# Tuning an antibody Fv against a VRR-NUC domain-containing protein

The target is a VRR-NUC domain-containing protein, or possibly one domain of it: MVGPQMRGCDMTRRETYIEAKVCHYAHNKGWRQRKMQFIGRRGCPDRWFMRANGELIIIEFKDPNGKLSPHQRREVNWLKDHGFNAHVVDSIEQGRAIFDEWDAEPEE

The starting Fv, with heavy (HC) and light (LC) chains each numbered sequentially: VH: QVQLVQSGAEVKKPGASVKVSCKASGYTFLNSSINWVRQAPGQGLEWMGEIVIDTGGAYYDEKFQGRVTMTRDTSISTAYMELSRLRSDDTAVYYCARINQFSPKVIDYWGQGTTVTVSS VL: DIQMTQSPSFLSASVGDRVTITCRASQSIFSMLAWYQQKPEKAPKRLIYKASNLASGVPSRFSGSGSGTEFTLTISSLQPEDFATYYCQQYKILPRTFGQGTKLEIK

The two are predicted to dock like this:
Amino acid sequence: MVGPQMRGCDMTRRETYIEAKVCHYAHNKGWRQRKMQFIGRRGCPDRWFMRANGELIIIEFKDPNGKLSPHQRREVNWLKDHGFNAHVVDSIEQGRAIFDEWDAEPEE
Amino acid sequence: QVQLVQSGAEVKKPGASVKVSCKASGYTFLNSSINWVRQAPGQGLEWMGEIVIDTGGAYYDEKFQGRVTMTRDTSISTAYMELSRLRSDDTAVYYCARINQFSPKVIDYWGQGTTVTVSS
Amino acid sequence: DIQMTQSPSFLSASVGDRVTITCRASQSIFSMLAWYQQKPEKAPKRLIYKASNLASGVPSRFSGSGSGTEFTLTISSLQPEDFATYYCQQYKILPRTFGQGTKLEIK
């Protein structure tokens, strides 16, 4: 019998599904991913995607109707402002686009 | 077509300020950062700083910290660089340049440049 | 900060020559290096990113190689339109520093 997906720590079932699909997609493009937990900091663990030559993409997954807490927003903004590739993803399509665009040529 | 169109040439006296604009078109402005790079006559490229458009946060090279302010107005897809307490060695061409947030942090498009002349 | 050092600062060569420009980083940048071409009175144009990836619309005579701290830009058969100044830039960490440039003149 296939039991229902239990809600993980800080994630909804839709959020968990979106994350799983994007992680699988990234893996097929050669990315190693890890769920990160930051002890002593408020907010949800982030998902890090790592590839050879120091490539790093940081994604916070949310249900489409979910909102970042003020703390989460501040953390994501700090990463963006300091040159990290940090994103908030609330759909499979958005998540896949991040990895598709990583190696894409810039628009003319 | 991605396009960055900068404001026109400026002539300033020492001690004044200058504000250069950079209007973006042909892409989703929020999905980018704008870098500012200057080039003194006969010299190389010098990175000044970067503004992340969706956050409004900026990072400045230490050389310009305290004299430069980078801002943007998302309603008109325009980034700004303001340099204060101008000196003659601030005479240069000032470029804005785009980084796409979905790619490695490399500049892919440049504005046409804005000549700023600081003369005593 | 990561210092980027190009060599040579100036290069004179003939049409058809193979030209190599070197860029060295003061610490490893993996492959997070770009090459730009700037013609007189024009904005720079990206040639290479990720050390070896040719940008769209750039002639195949241009190529890049290297990783870590040493990188090269090669023009396999120099053309008259390749007269320009060439810059490397690291984008691993802020500030994103440029090399001092290499001015290439055609004999």

Every structure and binding outcome here is computed, and none has been measured.

## Step 1: LC M32N

LC M32, in CDR-L1, rests against G54 in a target loop and is swapped for asparagine. The variant's predicted affinity decreases. No reliable pose emerges, so contacts cannot explain the loss, although a short amide may cover the glycine poorly. The starting design remains the parent, the design that each new swap is made on and compared with.

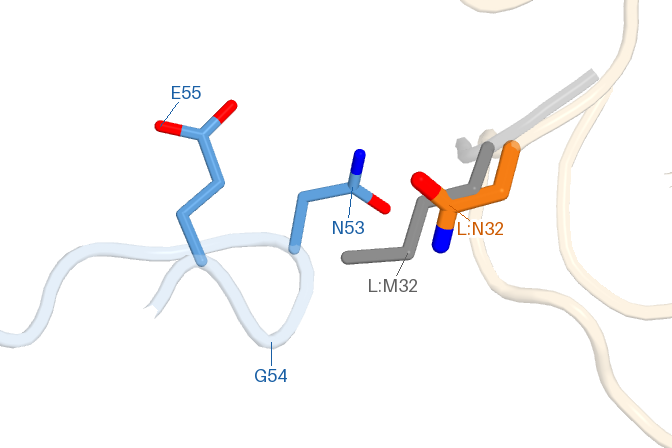
LC M32N, with the old side chain in gray, the new one in orange and target N53, G54 and E55 in blue. The close-ups each come from a single predicted structure, whose polar contacts are dashed; the discussion ignores those that don't recur across predictions.

## Step 2: LC M32L

The same methionine, lying against target G54, becomes leucine. The predicted affinity points sharply down, and the swap is dropped. The pose is again too uncertain to read. Since leucine is also nonpolar, hydrophobicity alone seems insufficient here.

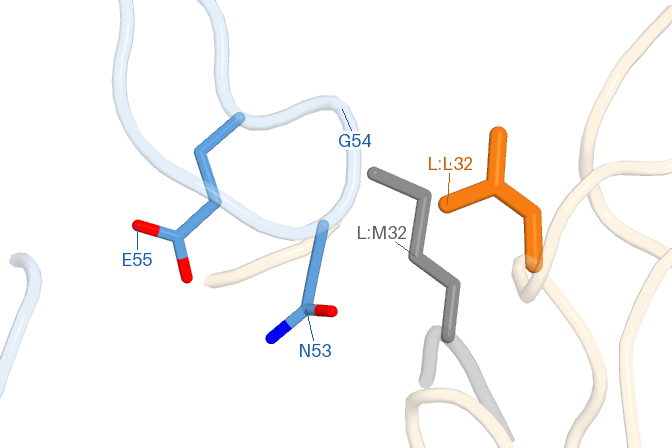
LC M32L beside target N53, G54 and E55.

## Step 3: LC L94T

Threonine replaces LC L94, the CDR-L3 residue touching target H82 and G83. With this swap, the binder is expected to bind less tightly, so leucine stays. There is no dependable pose to inspect, but the smaller, more polar threonine may bury less of this patch.

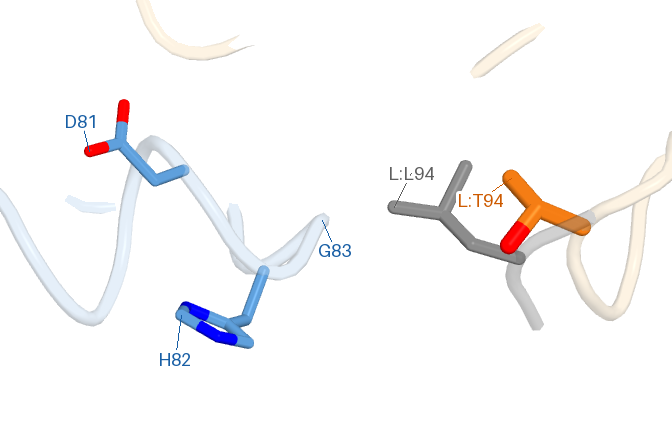
LC L94T near target D81, H82 and G83.

## Step 4: LC M32Y

Tyrosine now takes the place of LC M32 against target G54. With it in place, the target is predicted to be engaged worse than by the parent, and the pose is unresolved. Polar, branched and aromatic replacements all lose, suggesting that the site suits the slim, flexible methionine, which stays.

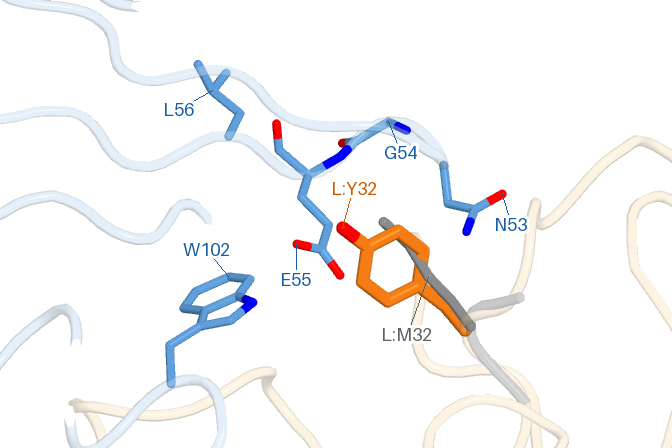
LC M32Y with target N53, G54, E55, L56 and W102.

## Step 5: HC N100K

HC N100, in CDR-H3, only grazes E101 on a target helix and is swapped for lysine. The variant's predicted affinity is roughly maintained, and the parent stands. Lysine forms a salt bridge with E101, but the cost of pulling both charges away from water may cancel the benefit.

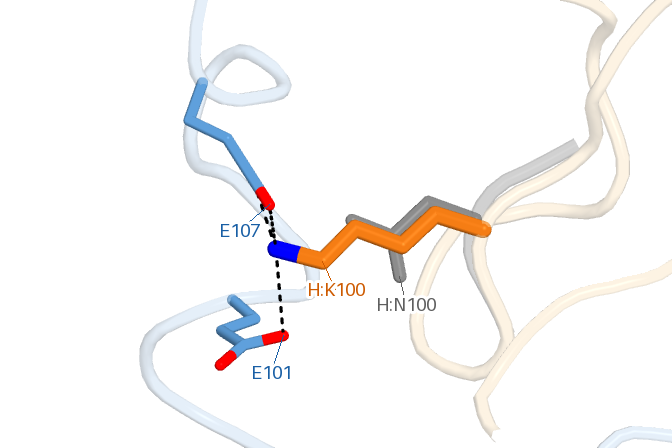
HC N100K with target E101 and E107.

## Step 6: LC S31N

LC S31, in CDR-L1, sits against N53 in a target loop and becomes asparagine. The computed affinity goes up, and this variant becomes the parent. The new residue touches the same N53, so the contacts offer no clear explanation. The larger amide may simply fit it more closely.

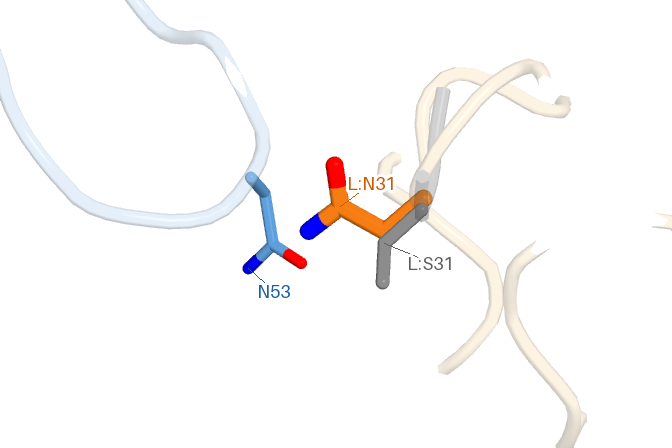
LC S31N next to target N53.

## Step 7: HC F102G

HC F102, in CDR-H3, lays its ring against target H87, on a strand, and I98 and E101, on a helix. With glycine there instead, the binder is expected to bind less tightly. Glycine makes a backbone-to-backbone hydrogen bond with target W102, as phenylalanine does in the starting design, but the ring's packing disappears. That is the likely cost, and phenylalanine is retained.

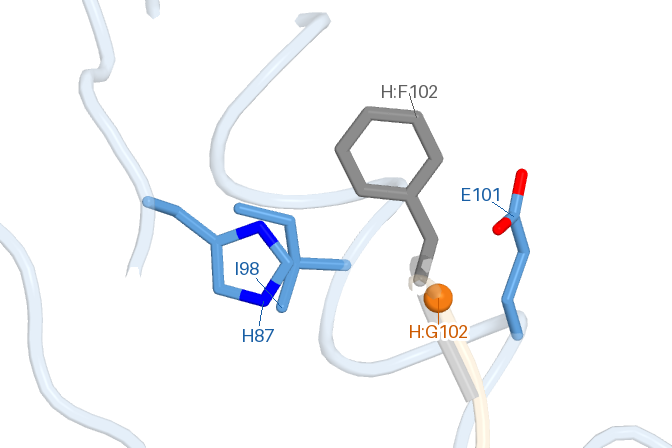
HC F102G facing target H87, I98 and E101.

## Step 8: HC Y109R

HC Y109, in CDR-H3, lies along target E107 and E108 and hydrogen-bonds to their backbone. With arginine in its place, the target is predicted to be engaged about as well as by the parent, which is kept. Arginine preserves the bond to E107 and touches E108, forming a salt bridge there. The new attraction probably just offsets the lost packing on E107 and backbone bond to E108.

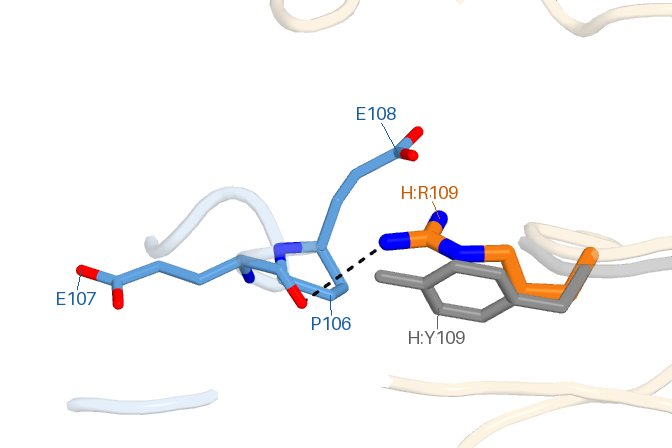
HC Y109R along target P106, E107 and E108.

## Step 9: HC P104I

HC P104, in CDR-H3, contacts target W102 and is swapped for isoleucine. The variant's predicted affinity increases, and the swap joins LC S31N in the parent. Isoleucine still meets W102, while neighboring HC S103 gains a hydrogen bond to the backbone of target E101. Removing proline's constraint may let the loop settle while keeping a nonpolar contact.

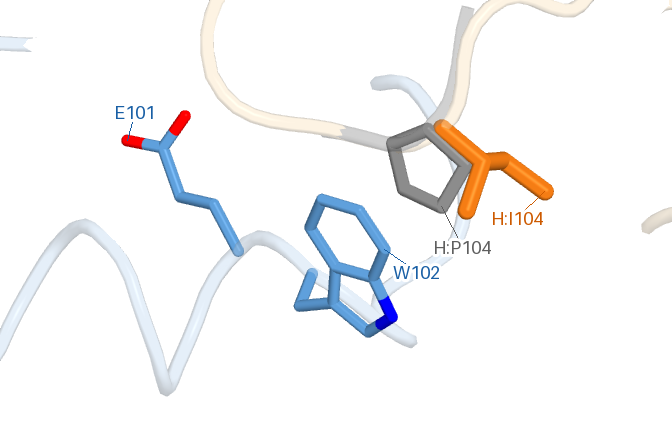
HC P104I beside target E101 and W102.

## Step 10: HC V52N

Asparagine replaces HC V52, a CDR-H2 residue leaning on K80 in a target helix. The affinity prediction moves down, so valine stays. Asparagine hydrogen-bonds to the K80 backbone in place of the packing contact. Lysine has a long hydrocarbon stem, and covering it may be worth more than this bond.

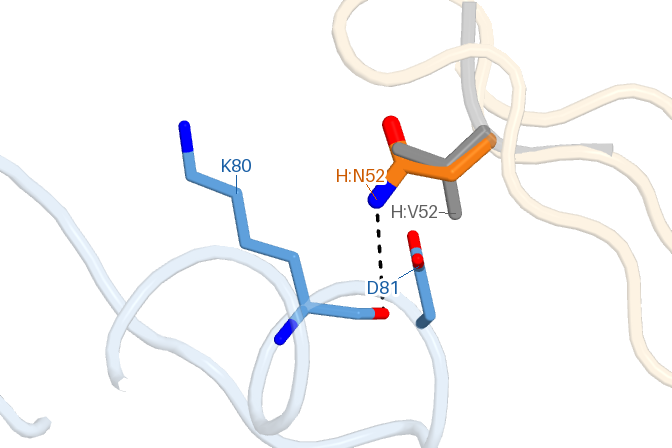
HC V52N near target K80 and D81.

## Step 11: LC A55K

LC A55, in CDR-L2, scarcely reaches target E105. With lysine there, the binder is expected to bind more tightly, and the swap is carried forward.

Lysine lies against target E108 and hydrogen-bonds to its backbone. Elsewhere, HC R98 gains a salt bridge with target E107, and HC I104 and HC V106 meet target P106. The bonds from HC S103 and HC Y109 to the backbones of target E101 and E107, respectively, are lost, as is the bridge from LC K50 to target D103. The benefit plausibly comes from reseating the target's acidic tail.

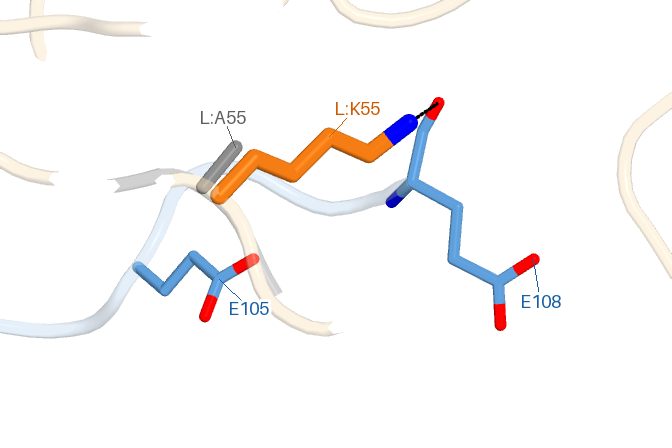
LC A55K with target E105 and E108.

## Step 12: HC S103R

HC S103, in CDR-H3, lightly brushes target N85, E101, W102, A104 and P106. With arginine in place, the modelled engagement about matches that of the parent, which stands. Arginine packs against target E101, forms a salt bridge with it and bonds to the E105 backbone. However, HC F102 loses touch with E101, so gains and losses may balance.

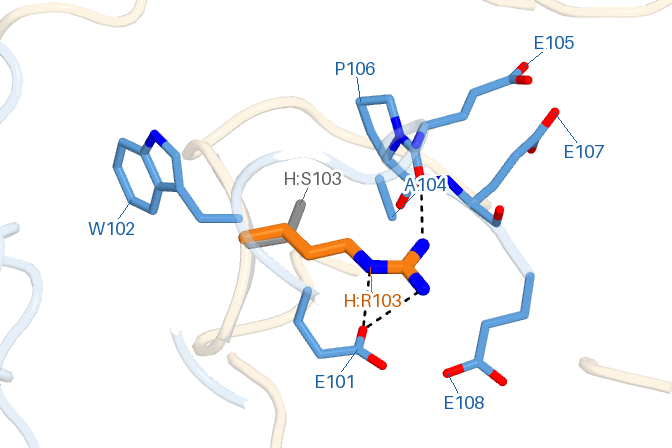
HC S103R among target E101, W102 and A104 through E108.

## Step 13: HC R98N

HC R98, the CDR-H3 residue now salt-bridged to target E107, becomes asparagine. The variant's predicted affinity decreases greatly, and arginine stays. Asparagine holds no lasting target contact, and HC I104 and HC V106 both release target P106. New bonds from HC S103 and HC K105 to the target backbone do not make up the difference. The arginine appears to hold the tail where other residues can reach it.

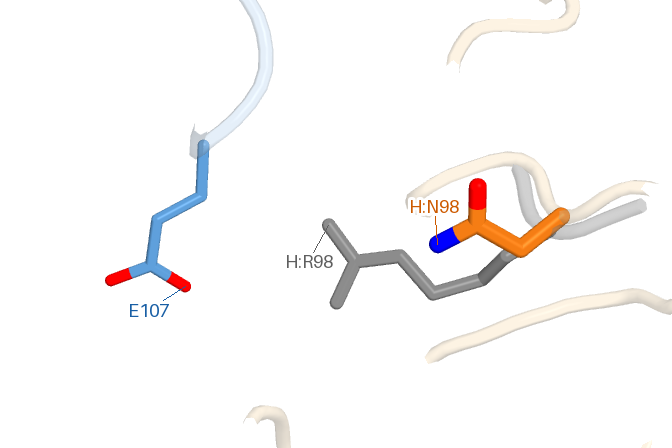
HC R98N opposite target E107.

## Step 14: HC K105S

HC K105, in CDR-H3, hydrogen-bonds to target N85 and is swapped for serine. The computed affinity falls steeply, and the swap is discarded. Serine only skims target G83 and N85. Although HC S103 regains its bond to target E101, HC F102 loses target I98 and HC I104 loses target P106. Lysine's reach probably helps position the whole loop.

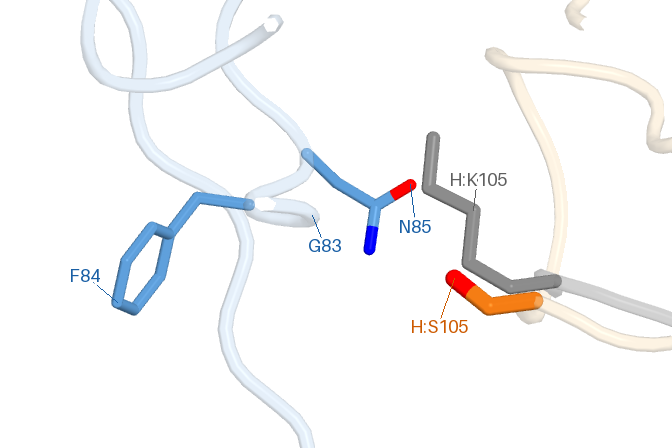
HC K105S near target G83, F84 and N85.

## Step 15: HC T55Y

HC T55, in CDR-H2, nestles against target N77 and K80 and hydrogen-bonds to D81 on the same helix. With tyrosine there, the binder is expected to bind far less tightly, so threonine stays. The ring touches all three residues, but the hydrogen bond is gone. Tyrosine's hydroxyl likely sits too far out to serve D81.

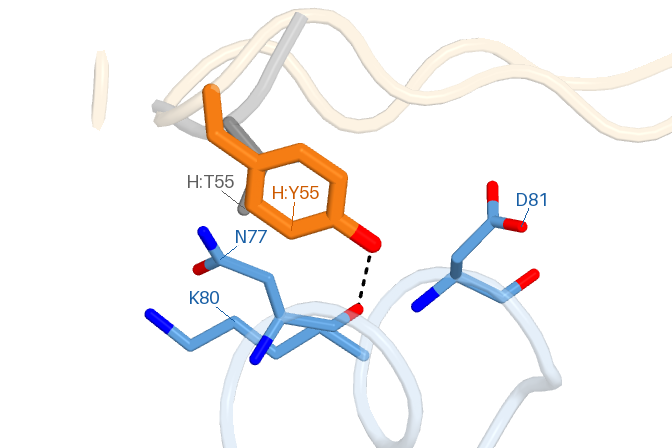
HC T55Y against target N77, K80 and D81.

## Step 16: LC L94H

LC L94, touching target H82 and G83, becomes histidine. With this swap in place, the target is predicted to be engaged about as well as by the parent, which keeps leucine. Histidine holds H82 but loses G83. Set beside the threonine result, this hints that having enough bulk to meet H82 is what counts.

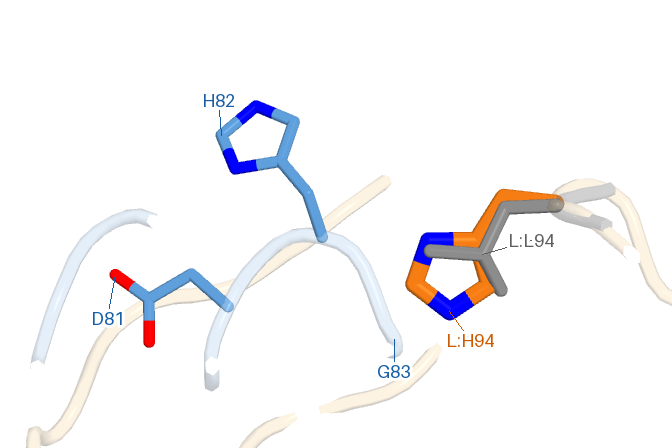
LC L94H beside target D81, H82 and G83.

## Step 17: HC S103Y

Tyrosine replaces HC S103, which makes only glancing contact with target N85, E101, W102, A104 and P106. The variant's predicted affinity decreases, and serine stays. Tyrosine spreads across target E101, W102 and A104 through P106, bonding to the A104 backbone. Meanwhile, HC R98 loses its bridge to target E107, HC F102 loses target E101 and HC I104 loses target P106. The ring seems to displace better interactions than it supplies.

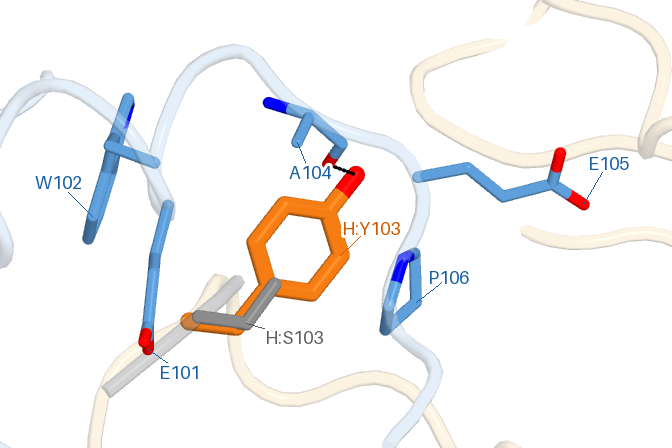
HC S103Y among target E101, W102, A104, E105 and P106.

## What this target wants from a binder

The best design carries LC S31N, HC P104I and LC A55K. It is predicted to bind far better than the start, with moderate confidence in the modelled interface.

Its sequence: VH: QVQLVQSGAEVKKPGASVKVSCKASGYTFLNSSINWVRQAPGQGLEWMGEIVIDTGGAYYDEKFQGRVTMTRDTSISTAYMELSRLRSDDTAVYYCARINQFSIKVIDYWGQGTTVTVSS VL: DIQMTQSPSFLSASVGDRVTITCRASQSIFNMLAWYQQKPEKAPKRLIYKASNLKSGVPSRFSGSGSGTEFTLTISSLQPEDFATYYCQQYKILPRTFGQGTKLEIK

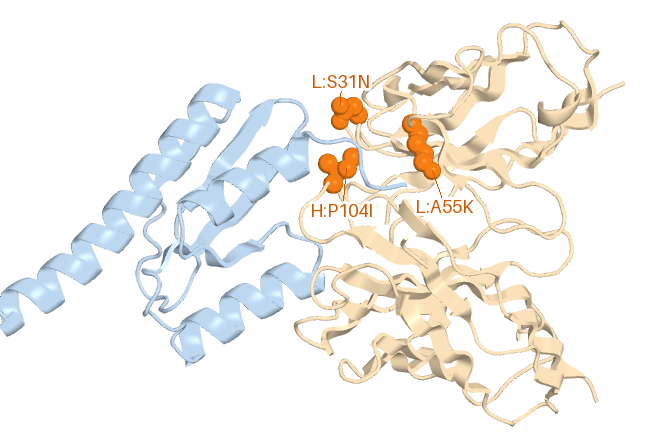
The final complex, with the target in pale blue, the binder in pale orange and side chains that differ from the start as orange spheres.

The predictions favor a CDR-H3 that combines nonpolar packing with long, basic side chains. That means a ring at HC 102 against target H87, I98 and E101, isoleucine at HC 104 against target W102 and P106, and lysine at HC 105 reaching target N85. The target's acidic tail is best served by arginine at HC 98, pairing with E107, and lysine at LC 55, meeting E108.

Elsewhere, the predictions favor a close match in size. The target helix bearing K80 and D81 prefers nonpolar valine at HC 52 and small, hydrogen-bonding threonine at HC 55. Target N53 and G54 prefer asparagine at LC 31 and methionine at LC 32, while target H82 accepts leucine or histidine at LC 94.

The models argue against shortening the CDR-H3 anchors, replacing LC M32, or putting tyrosine at HC 55 or HC 103. Extra salt bridges from HC 100, HC 103 or HC 109 bring no clear predicted gain, so each new contact should be weighed against those it displaces.